# Minibinder variants against an NlpC/P60 domain-containing protein

The target was an NlpC/P60 domain-containing protein from Bacillota.

Target sequence: MDQNEYKEKIETLIKKFKNVPFVHNGRSLEKGVDCLGFVVLFYKEFGIEVPDNDGKPIEKNWFKKDPERYIRGIQSLGKKAVSINELQPLDLVYFAISHNIITHTGIMIDNKRFVHMSPKSGFLVSKLERHWKRRFRGGIRLI

Starting binder sequence: MTEAERELDQIFDDYEWGIGTDPEDIARKLRDHHRKFGPYPEPDAQFILFFFGYTAEELDAILAQ

The two are predicted to dock like this:
Amino acid sequence: MDQNEYKEKIETLIKKFKNVPFVHNGRSLEKGVDCLGFVVLFYKEFGIEVPDNDGKPIEKNWFKKDPERYIRGIQSLGKKAVSINELQPLDLVYFAISHNIITHTGIMIDNKRFVHMSPKSGFLVSKLERHWKRRFRGGIRLI
Amino acid sequence: MTEAERELDQIFDDYEWGIGTDPEDIARKLRDHHRKFGPYPEPDAQFILFFFGYTAEELDAILAQ
Repeated sequence: MDQNEYKEKIETLIKKFKNVPFVHNGRSLEKGVDCLGFVVLFYKEFGIEVPDNDGKPIEKNWFKKDPERYIRGIQSLGKKAVSINELQPLDLVYFAISHNIITHTGIMIDNKRFVHMSPKSGFLVSKLERHWKRRFRGGIRLI
Repeated sequence: MTEAERELDQIFDDYEWGIGTDPEDIARKLRDHHRKFGPYPEPDAQFILFFFGYTAEELDAILAQ
């Protein structure tokens, strides 16, 4: 897929997700998604399969009990780690929001911006600068 | 990092460590920051909404006091 096709598809998906509500354990554009559900469904549109869980229900505070559960699954796919200066569209990015624990993820839509789901605000487009840049802990290229 | 950015980060860090986590304490800290440094830049305001779970209207109301 060339860069123009990626850009057009990303913009289409942004419109598709922007009104989808946050729903804990949600996996449906119609009913809503949580942070993981957003990542799973967004990547599915590009034929990229991302681990949804380890076969167990996801608790609301899963990151407190096993803070690397989700990212460990992504990294186990054997995909390339990506530095902040090498980020490209569709790279997975992850952040340490609380206590230096990775608790949040997003998907790059260009080399500066990422999309993600917030429990209160829903779908967001944010720039990888200031607070997000300071809390950035890594990127993963899923191809 | 500017003094405004450092003090805003301190508000987030204090919250993370359980210091001043009552809604009124958080609102007061954000209002005090606003009075000291002026309006939040858009990236900071967006992160405040994300971090504390406010709507834009709730933050506006907090800062208007």

All structures and effects on binding were predicted by computation, and none was measured in an experiment.

Design 1. Asp9Ser was made in the starting binder, which served as the first template. Asp9, in helix 1, formed salt bridges with target Arg134 and Arg135 and a hydrogen bond to target His131. The mutation was predicted to weaken binding. The variant could not be placed reliably on the target. Serine is short and uncharged, so the likely cost was the attraction to the arginines.

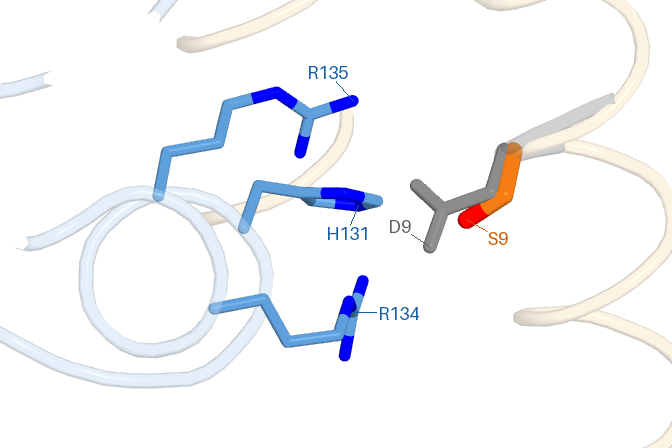
Asp9Ser laid onto the template's pose, with the old side chain in gray, the new one in orange and target His131, Arg134 and Arg135 in blue. Dashes in these pictures mark polar contacts in a single prediction; some don't hold up in repeat predictions, and the text doesn't count them.

Design 2. Phe50Tyr changed a helix 3 residue that packed among target Ile97, His104, His116, Ser118, Leu124 and Trp132. The predicted change in binding was a decrease. No dependable model of the complex emerged. Tyrosine adds only a hydroxyl, which suggests that this pocket lacked either the room or a hydrogen-bonding partner for it.

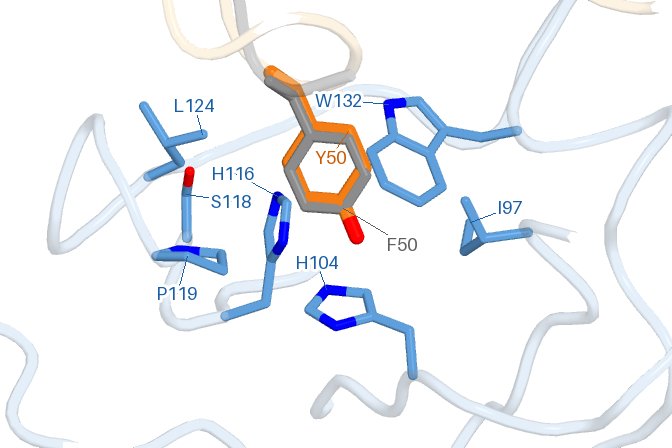
Phe50Tyr with target Ile97, His104, His116, Ser118, Pro119, Leu124 and Trp132.

Design 3. Asp44Tyr/Tyr54Ala altered helix 3 and the following loop. Asp44 made a salt bridge with target Arg130 and a hydrogen bond to target His131, while Tyr54 had no consistent target contact. When introduced into the template, the pair was predicted to impair binding. The binder's position became uncertain. Loss of the Asp44 carboxylate was a plausible cause, but neither mutation was tried alone.

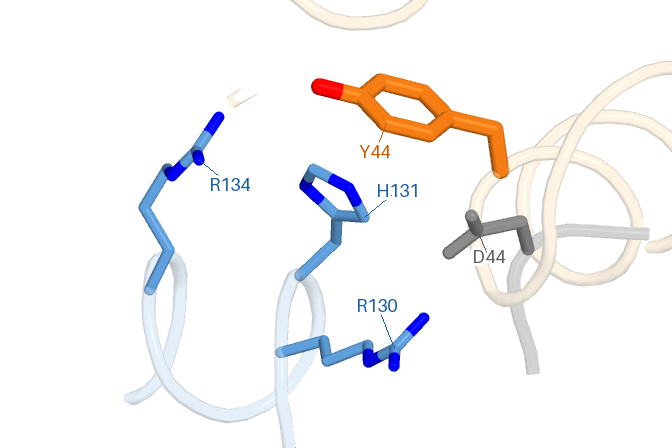
Asp44Tyr with target Arg130, His131 and Arg134.

Design 4. Phe47Gln replaced a helix 3 ring that lay against target His131, Trp132 and Arg135. The mutation was expected to weaken binding. The model was too uncertain to assign new contacts. A flexible polar amide probably could not supply the broad, nonpolar face that suits aromatic neighbours and the stem of an arginine.

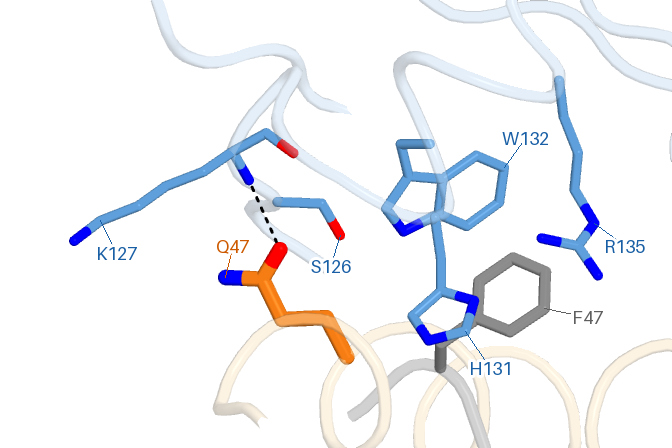
Phe47Gln with target Ser126, Lys127, His131, Trp132 and Arg135.

Design 5. Phe47His put a different ring in the same place, where phenylalanine met target His131, Trp132 and Arg135. The computed effect on binding was a decrease. No well-defined complex was obtained. Histidine is flat and aromatic but smaller and more polar, so aromatic character alone appeared to be insufficient.

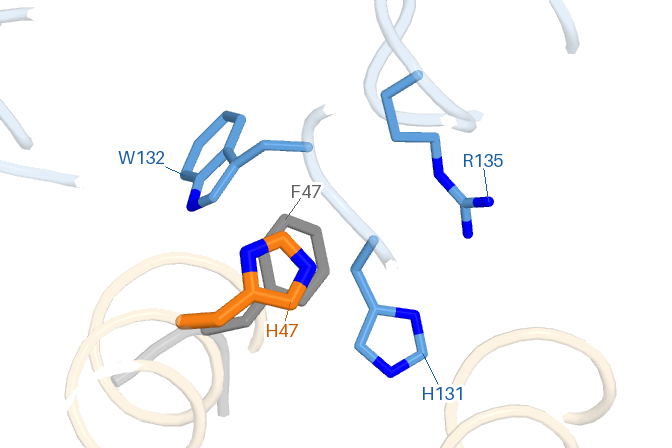
Phe47His with target His131, Trp132 and Arg135.

Design 6. Gly53Asp added an acidic side chain in the loop after helix 3, where glycine only grazed target Lys120. In this binder, the mutation was predicted to impair binding. The variant had no reliable placement, despite the opposite charge nearby. Glycine allows backbone angles and close approaches that other residues do not, and the loop may have depended on that freedom.

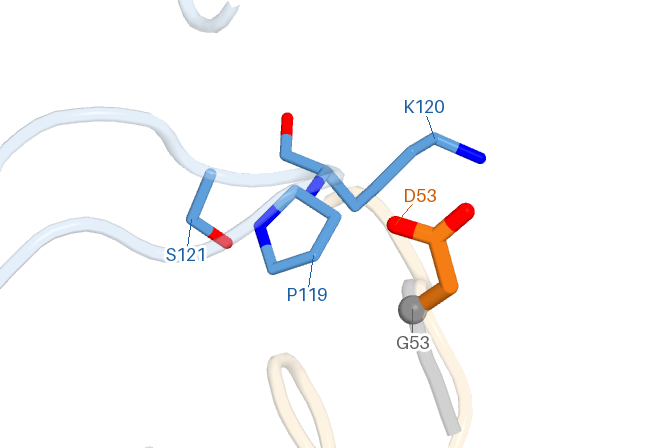
Gly53Asp laid onto the template's pose, with target Pro119, Lys120 and Ser121.

Design 7. Trp17Arg replaced a helix 1 residue that made no lasting contact with the target. The mutation was predicted to weaken binding. The bound arrangement was left unresolved, and the contacts did not explain why. The tryptophan may have supported the binder's own fold.

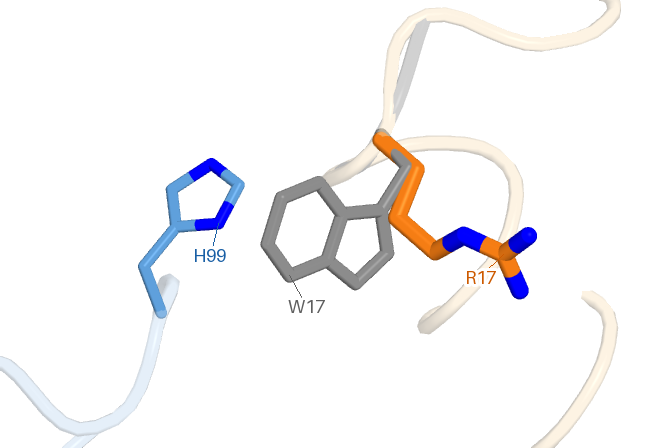
Trp17Arg laid onto the template's pose, with target His99.

Design 8. Phe47Asn exchanged the ring resting on target His131, Trp132 and Arg135 for a short amide. The modelled change in binding was a decrease. No trustworthy set of contacts resulted. As with glutamine and histidine, the likely problem was a more polar side chain that could not cover the same surface.

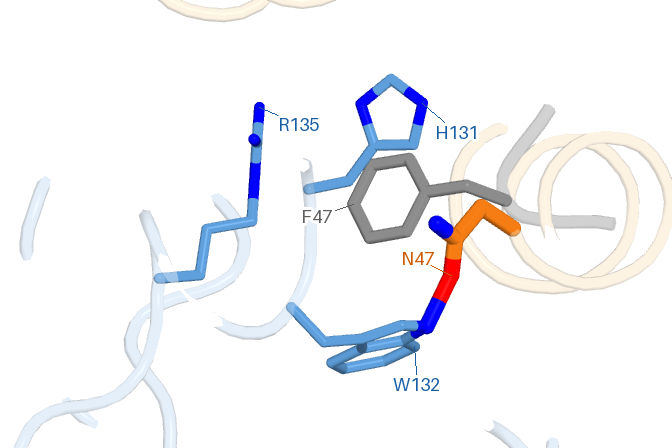
Phe47Asn with target His131, Trp132 and Arg135.

Design 9. Phe12Ala removed a helix 1 ring that packed against target His131. When introduced into the template, it was expected to impair binding. The complex could not be modelled with confidence. Binder Leu8, Phe12 and Phe47 had clustered around this histidine, and alanine probably left a gap in that cluster.

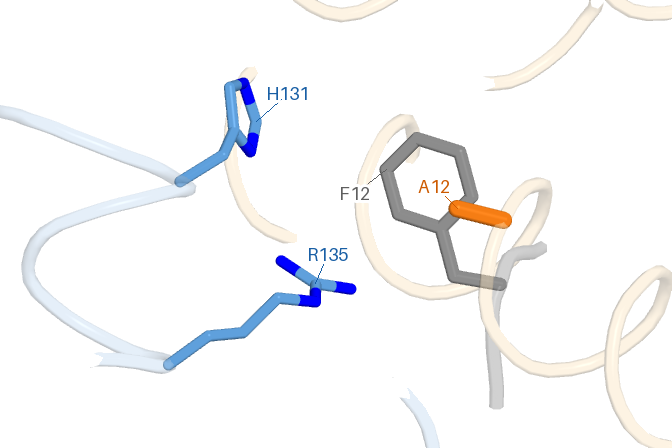
Phe12Ala with target His131 and Arg135.

Design 10. Leu49Arg changed a helix 3 residue that only brushed target Ser121. The mutation was predicted to strengthen binding greatly, and this design became the template. Arg49 touched Ser121 just as lightly. Elsewhere, binder Asp9 gained a salt bridge with target Arg130 and lost its hydrogen bond to target His131. Binder Gln46 gained packing against target Leu124, while binder Pro43 stopped packing against Arg130. The arginine's own contact did not explain the gain; a charged residue at the rim may have helped the binder settle into a better position.

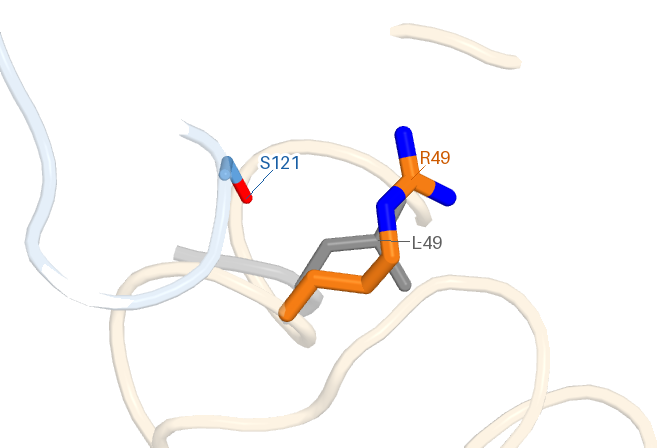
Leu49Arg with target Ser121.

Design 11. Phe47Leu/Glu58Asp was made in the template carrying Arg49. Phe47 contacted target His131, Trp132 and Arg135, and Glu58, in helix 4, formed a salt bridge with target Lys120. The predicted change in binding was a large decrease. The binder no longer had a clear position on the target. Leucine may have filled the ring's space poorly, or the shorter aspartate may have fallen short of the lysine; this design could not separate the two.

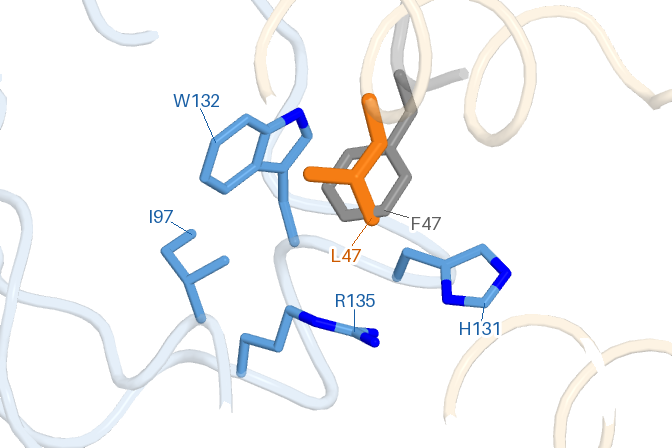
Phe47Leu with target Ile97, His131, Trp132 and Arg135.

Design 12. Asp44Asn/Phe47Ile altered neighbouring turns of helix 3. Asp44 paired with target Arg130 and hydrogen-bonded to target His131, while Phe47 lay against target His131, Trp132 and Arg135. When introduced together, the mutations were predicted to impair binding severely. No reliable complex was found. Asparagine removed a charge and isoleucine replaced a flat ring with a branched chain, and either could have been responsible.

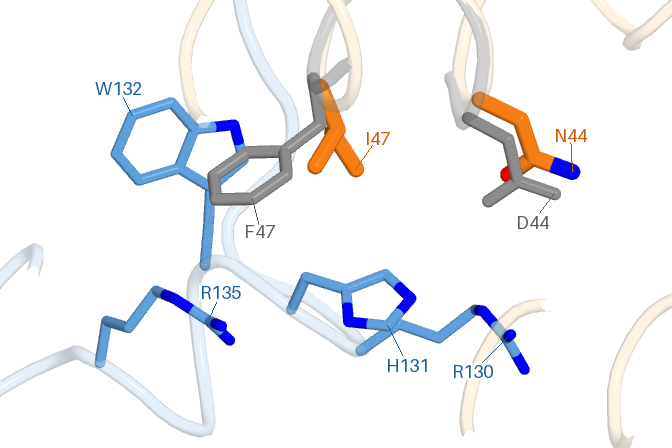
Asp44Asn/Phe47Ile with target Arg130, His131, Trp132 and Arg135.

Design 13. Met1Pro/Asp25Thr changed the binder's N-terminus and a residue in helix 2, neither of which consistently touched the target in the template. The pair was predicted to strengthen binding, and both mutations were carried forward. Pro1 and Thr25 made no regular target contacts either. The interface therefore offered no explanation, and neither mutation could be credited individually.

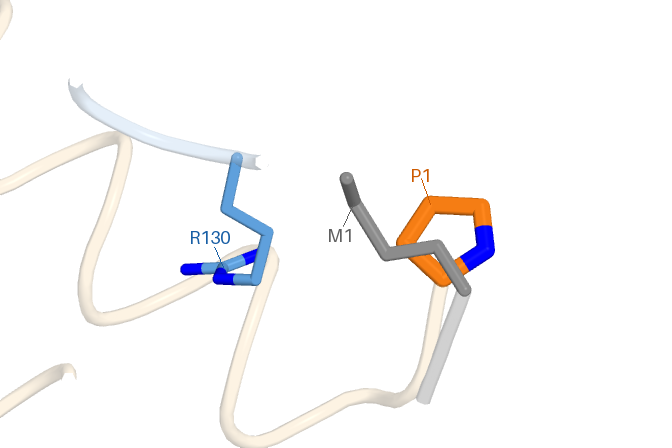
Met1Pro with target Arg130.

Design 14. Leu8Tyr enlarged a helix 1 residue that was in light contact with target Arg130 and His131. The computed effect on binding was a large decrease. Tyr8 packed against His131, but binder Glu5 lost its salt bridge with Arg130 and binder Asp44 lost its hydrogen bond to His131. The bulkier ring probably crowded the polar contacts around it.

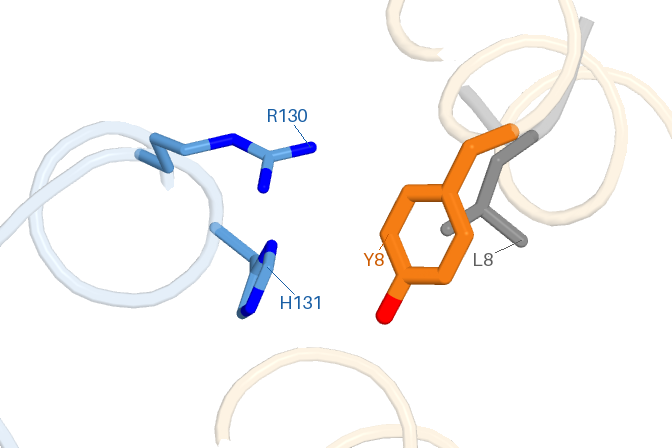
Leu8Tyr with target Arg130 and His131.

Design 15. Pro43Asp placed an acid near the start of helix 3, where proline made only a glancing contact with target His131. When introduced into the template, it was predicted to improve binding, and this design became the new template. Asp43 formed a salt bridge with target Lys127, although it also lay close to the like-charged target Glu129. The attraction apparently outweighed the repulsion. Aspartate also tends to suit the first turn of a helix, which may have helped.

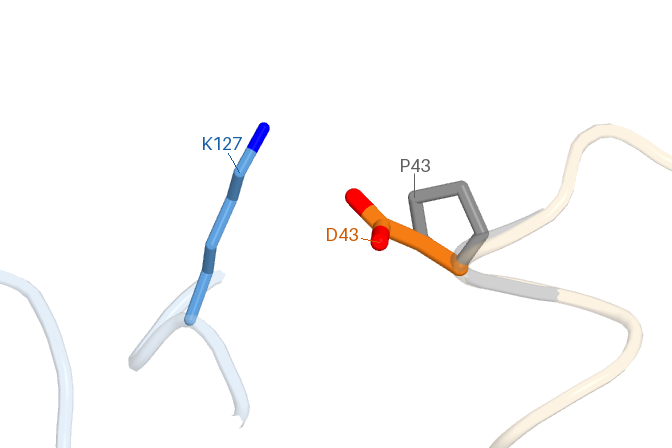
Pro43Asp with target Lys127.

Design 16. Asp9Gln neutralized a residue that, in this template, formed salt bridges with target Arg130 and Arg134. The mutation was predicted to weaken binding. Gln9 merely packed against Arg134. Binder Glu16 gained packing with target His99 and a hydrogen bond to its backbone but lost a salt bridge with target Arg135, and binder Glu5 no longer packed against Arg130. Together with Asp9Ser, this suggested that the negative charge mattered at position 9.

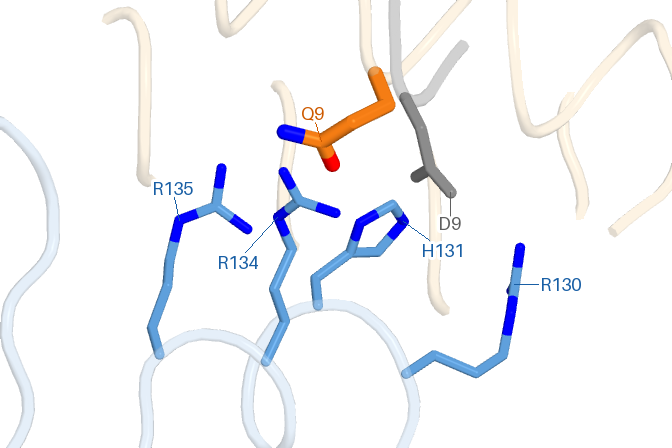
Asp9Gln with target Arg130, His131, Arg134 and Arg135.

Design 17. Gln46Tyr/Gly53Lys changed helix 3 and the adjoining loop. Gln46 packed against target Leu124 and hydrogen-bonded to target Ser126 and the backbone of target Val125, while Gly53 made a backbone hydrogen bond to target Lys120. The modelled change in binding was a large decrease. Tyr46 lay against Leu124 and Lys53 against Lys120, without those hydrogen bonds. The salt bridges from binder Asp43 to target Lys127 and from binder Glu58 to Lys120 also disappeared, as did the packing of binder Phe50 against target His116. Loss of the amide, or a lysine placed beside another lysine, could have shifted this side of the interface.

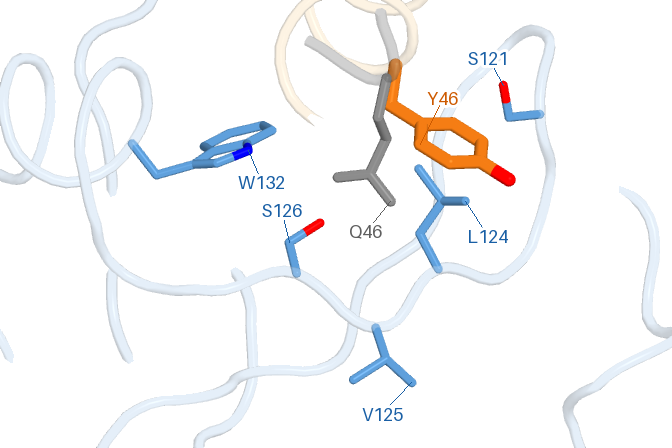
Gln46Tyr with target Ser121, Leu124, Val125, Ser126 and Trp132.

Design 18. Glu16Tyr/Phe47Met altered helices 1 and 3. Glu16 packed against target Ser98 and formed a salt bridge with target Arg135, while Phe47 rested on target His131, Trp132 and Arg135. In this binder, the pair was expected to impair binding greatly. The model did not establish where the variant sat. Both mutations replaced a partner of Arg135, so lost charge pairing, lost ring packing or both may have contributed.

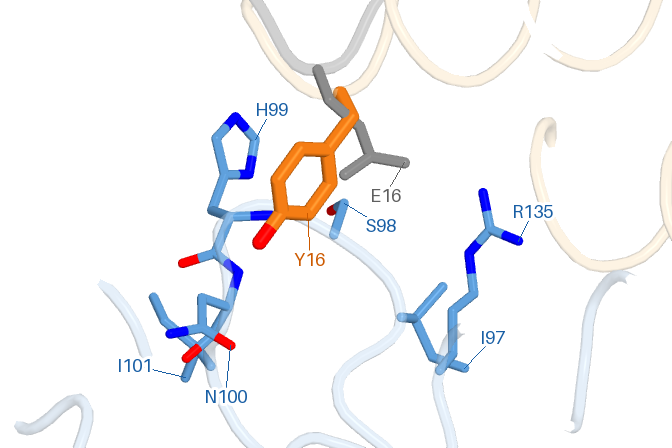
Glu16Tyr laid onto the template's pose, with target Ile97, Ser98, His99, Asn100, Ile101 and Arg135.

Design 19. Glu58Ile replaced the helix 4 acid that paired with target Lys120. The mutation was predicted to leave binding about the same, and the template was kept. Ile58 made no persistent target contact, so the salt bridge appeared to contribute little, as is common for exposed charge pairs. This made Phe47Leu the likelier cause of the decrease in design 11, although Glu58Asp was never tried alone.

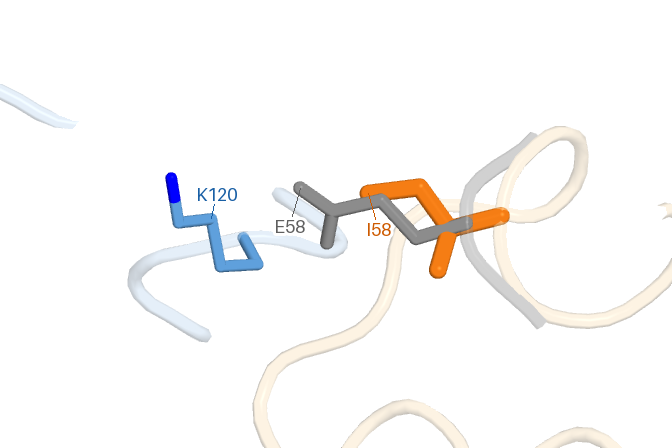
Glu58Ile with target Lys120.

The best binder overall was design 15, which carried Met1Pro/Asp25Thr/Pro43Asp/Leu49Arg. It was predicted to bind far better than the starting binder, and its interface was modelled with confidence.

Final binder sequence: PTEAERELDQIFDDYEWGIGTDPETIARKLRDHHRKFGPYPEDDAQFIRFFFGYTAEELDAILAQ

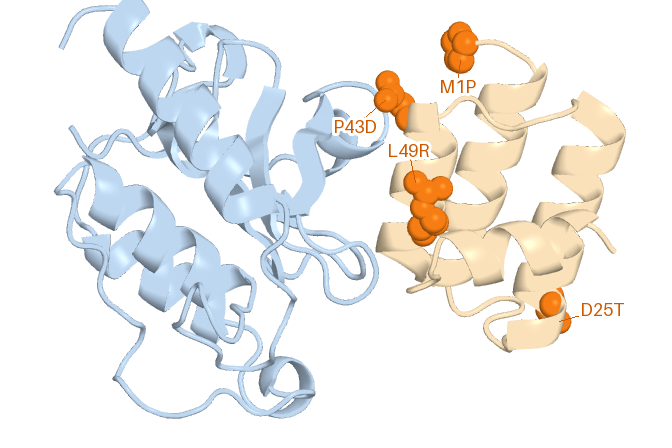
The whole final complex, with the target in pale blue, the binder in pale orange and the side chains that differ from the start as orange spheres.

The predictions favored a binder with an aromatic core on helix 3. Binder Phe50 sat among target Ile97, His104, His116, Ser118 and Trp132, and binder Phe47 covered target His131, Trp132 and Arg135. Binder Phe51 added packing against target Ile97, while Leu8 and Phe12 from binder helix 1 met target His131. Phenylalanine was preferred at positions 12, 47 and 50, although the nonpolar alternatives at 47 were tried only alongside other mutations.

Around that core, the predictions favored acids facing the target's basic residues: binder Asp9 against target Arg130 and Arg134, and binder Asp43 against target Lys127. Binder Asp13, Glu16 and Asp44 paired with target Arg134, Arg135 and Arg130, respectively, and binder Gln46 hydrogen-bonded to target Val125 and Ser126, but no variant isolated their contributions. At the rim, arginine was much preferred to leucine at binder position 49 and glycine suited position 53, whereas the acid at 58 appeared dispensable.

The predictions argued against neutralizing binder Asp9, placing tyrosine at 8 or 50, trimming Phe12 to alanine, making position 47 polar or adding a charged side chain at 53. They also favored tryptophan over arginine at 17, so a residue without a regular target contact was not necessarily free to change.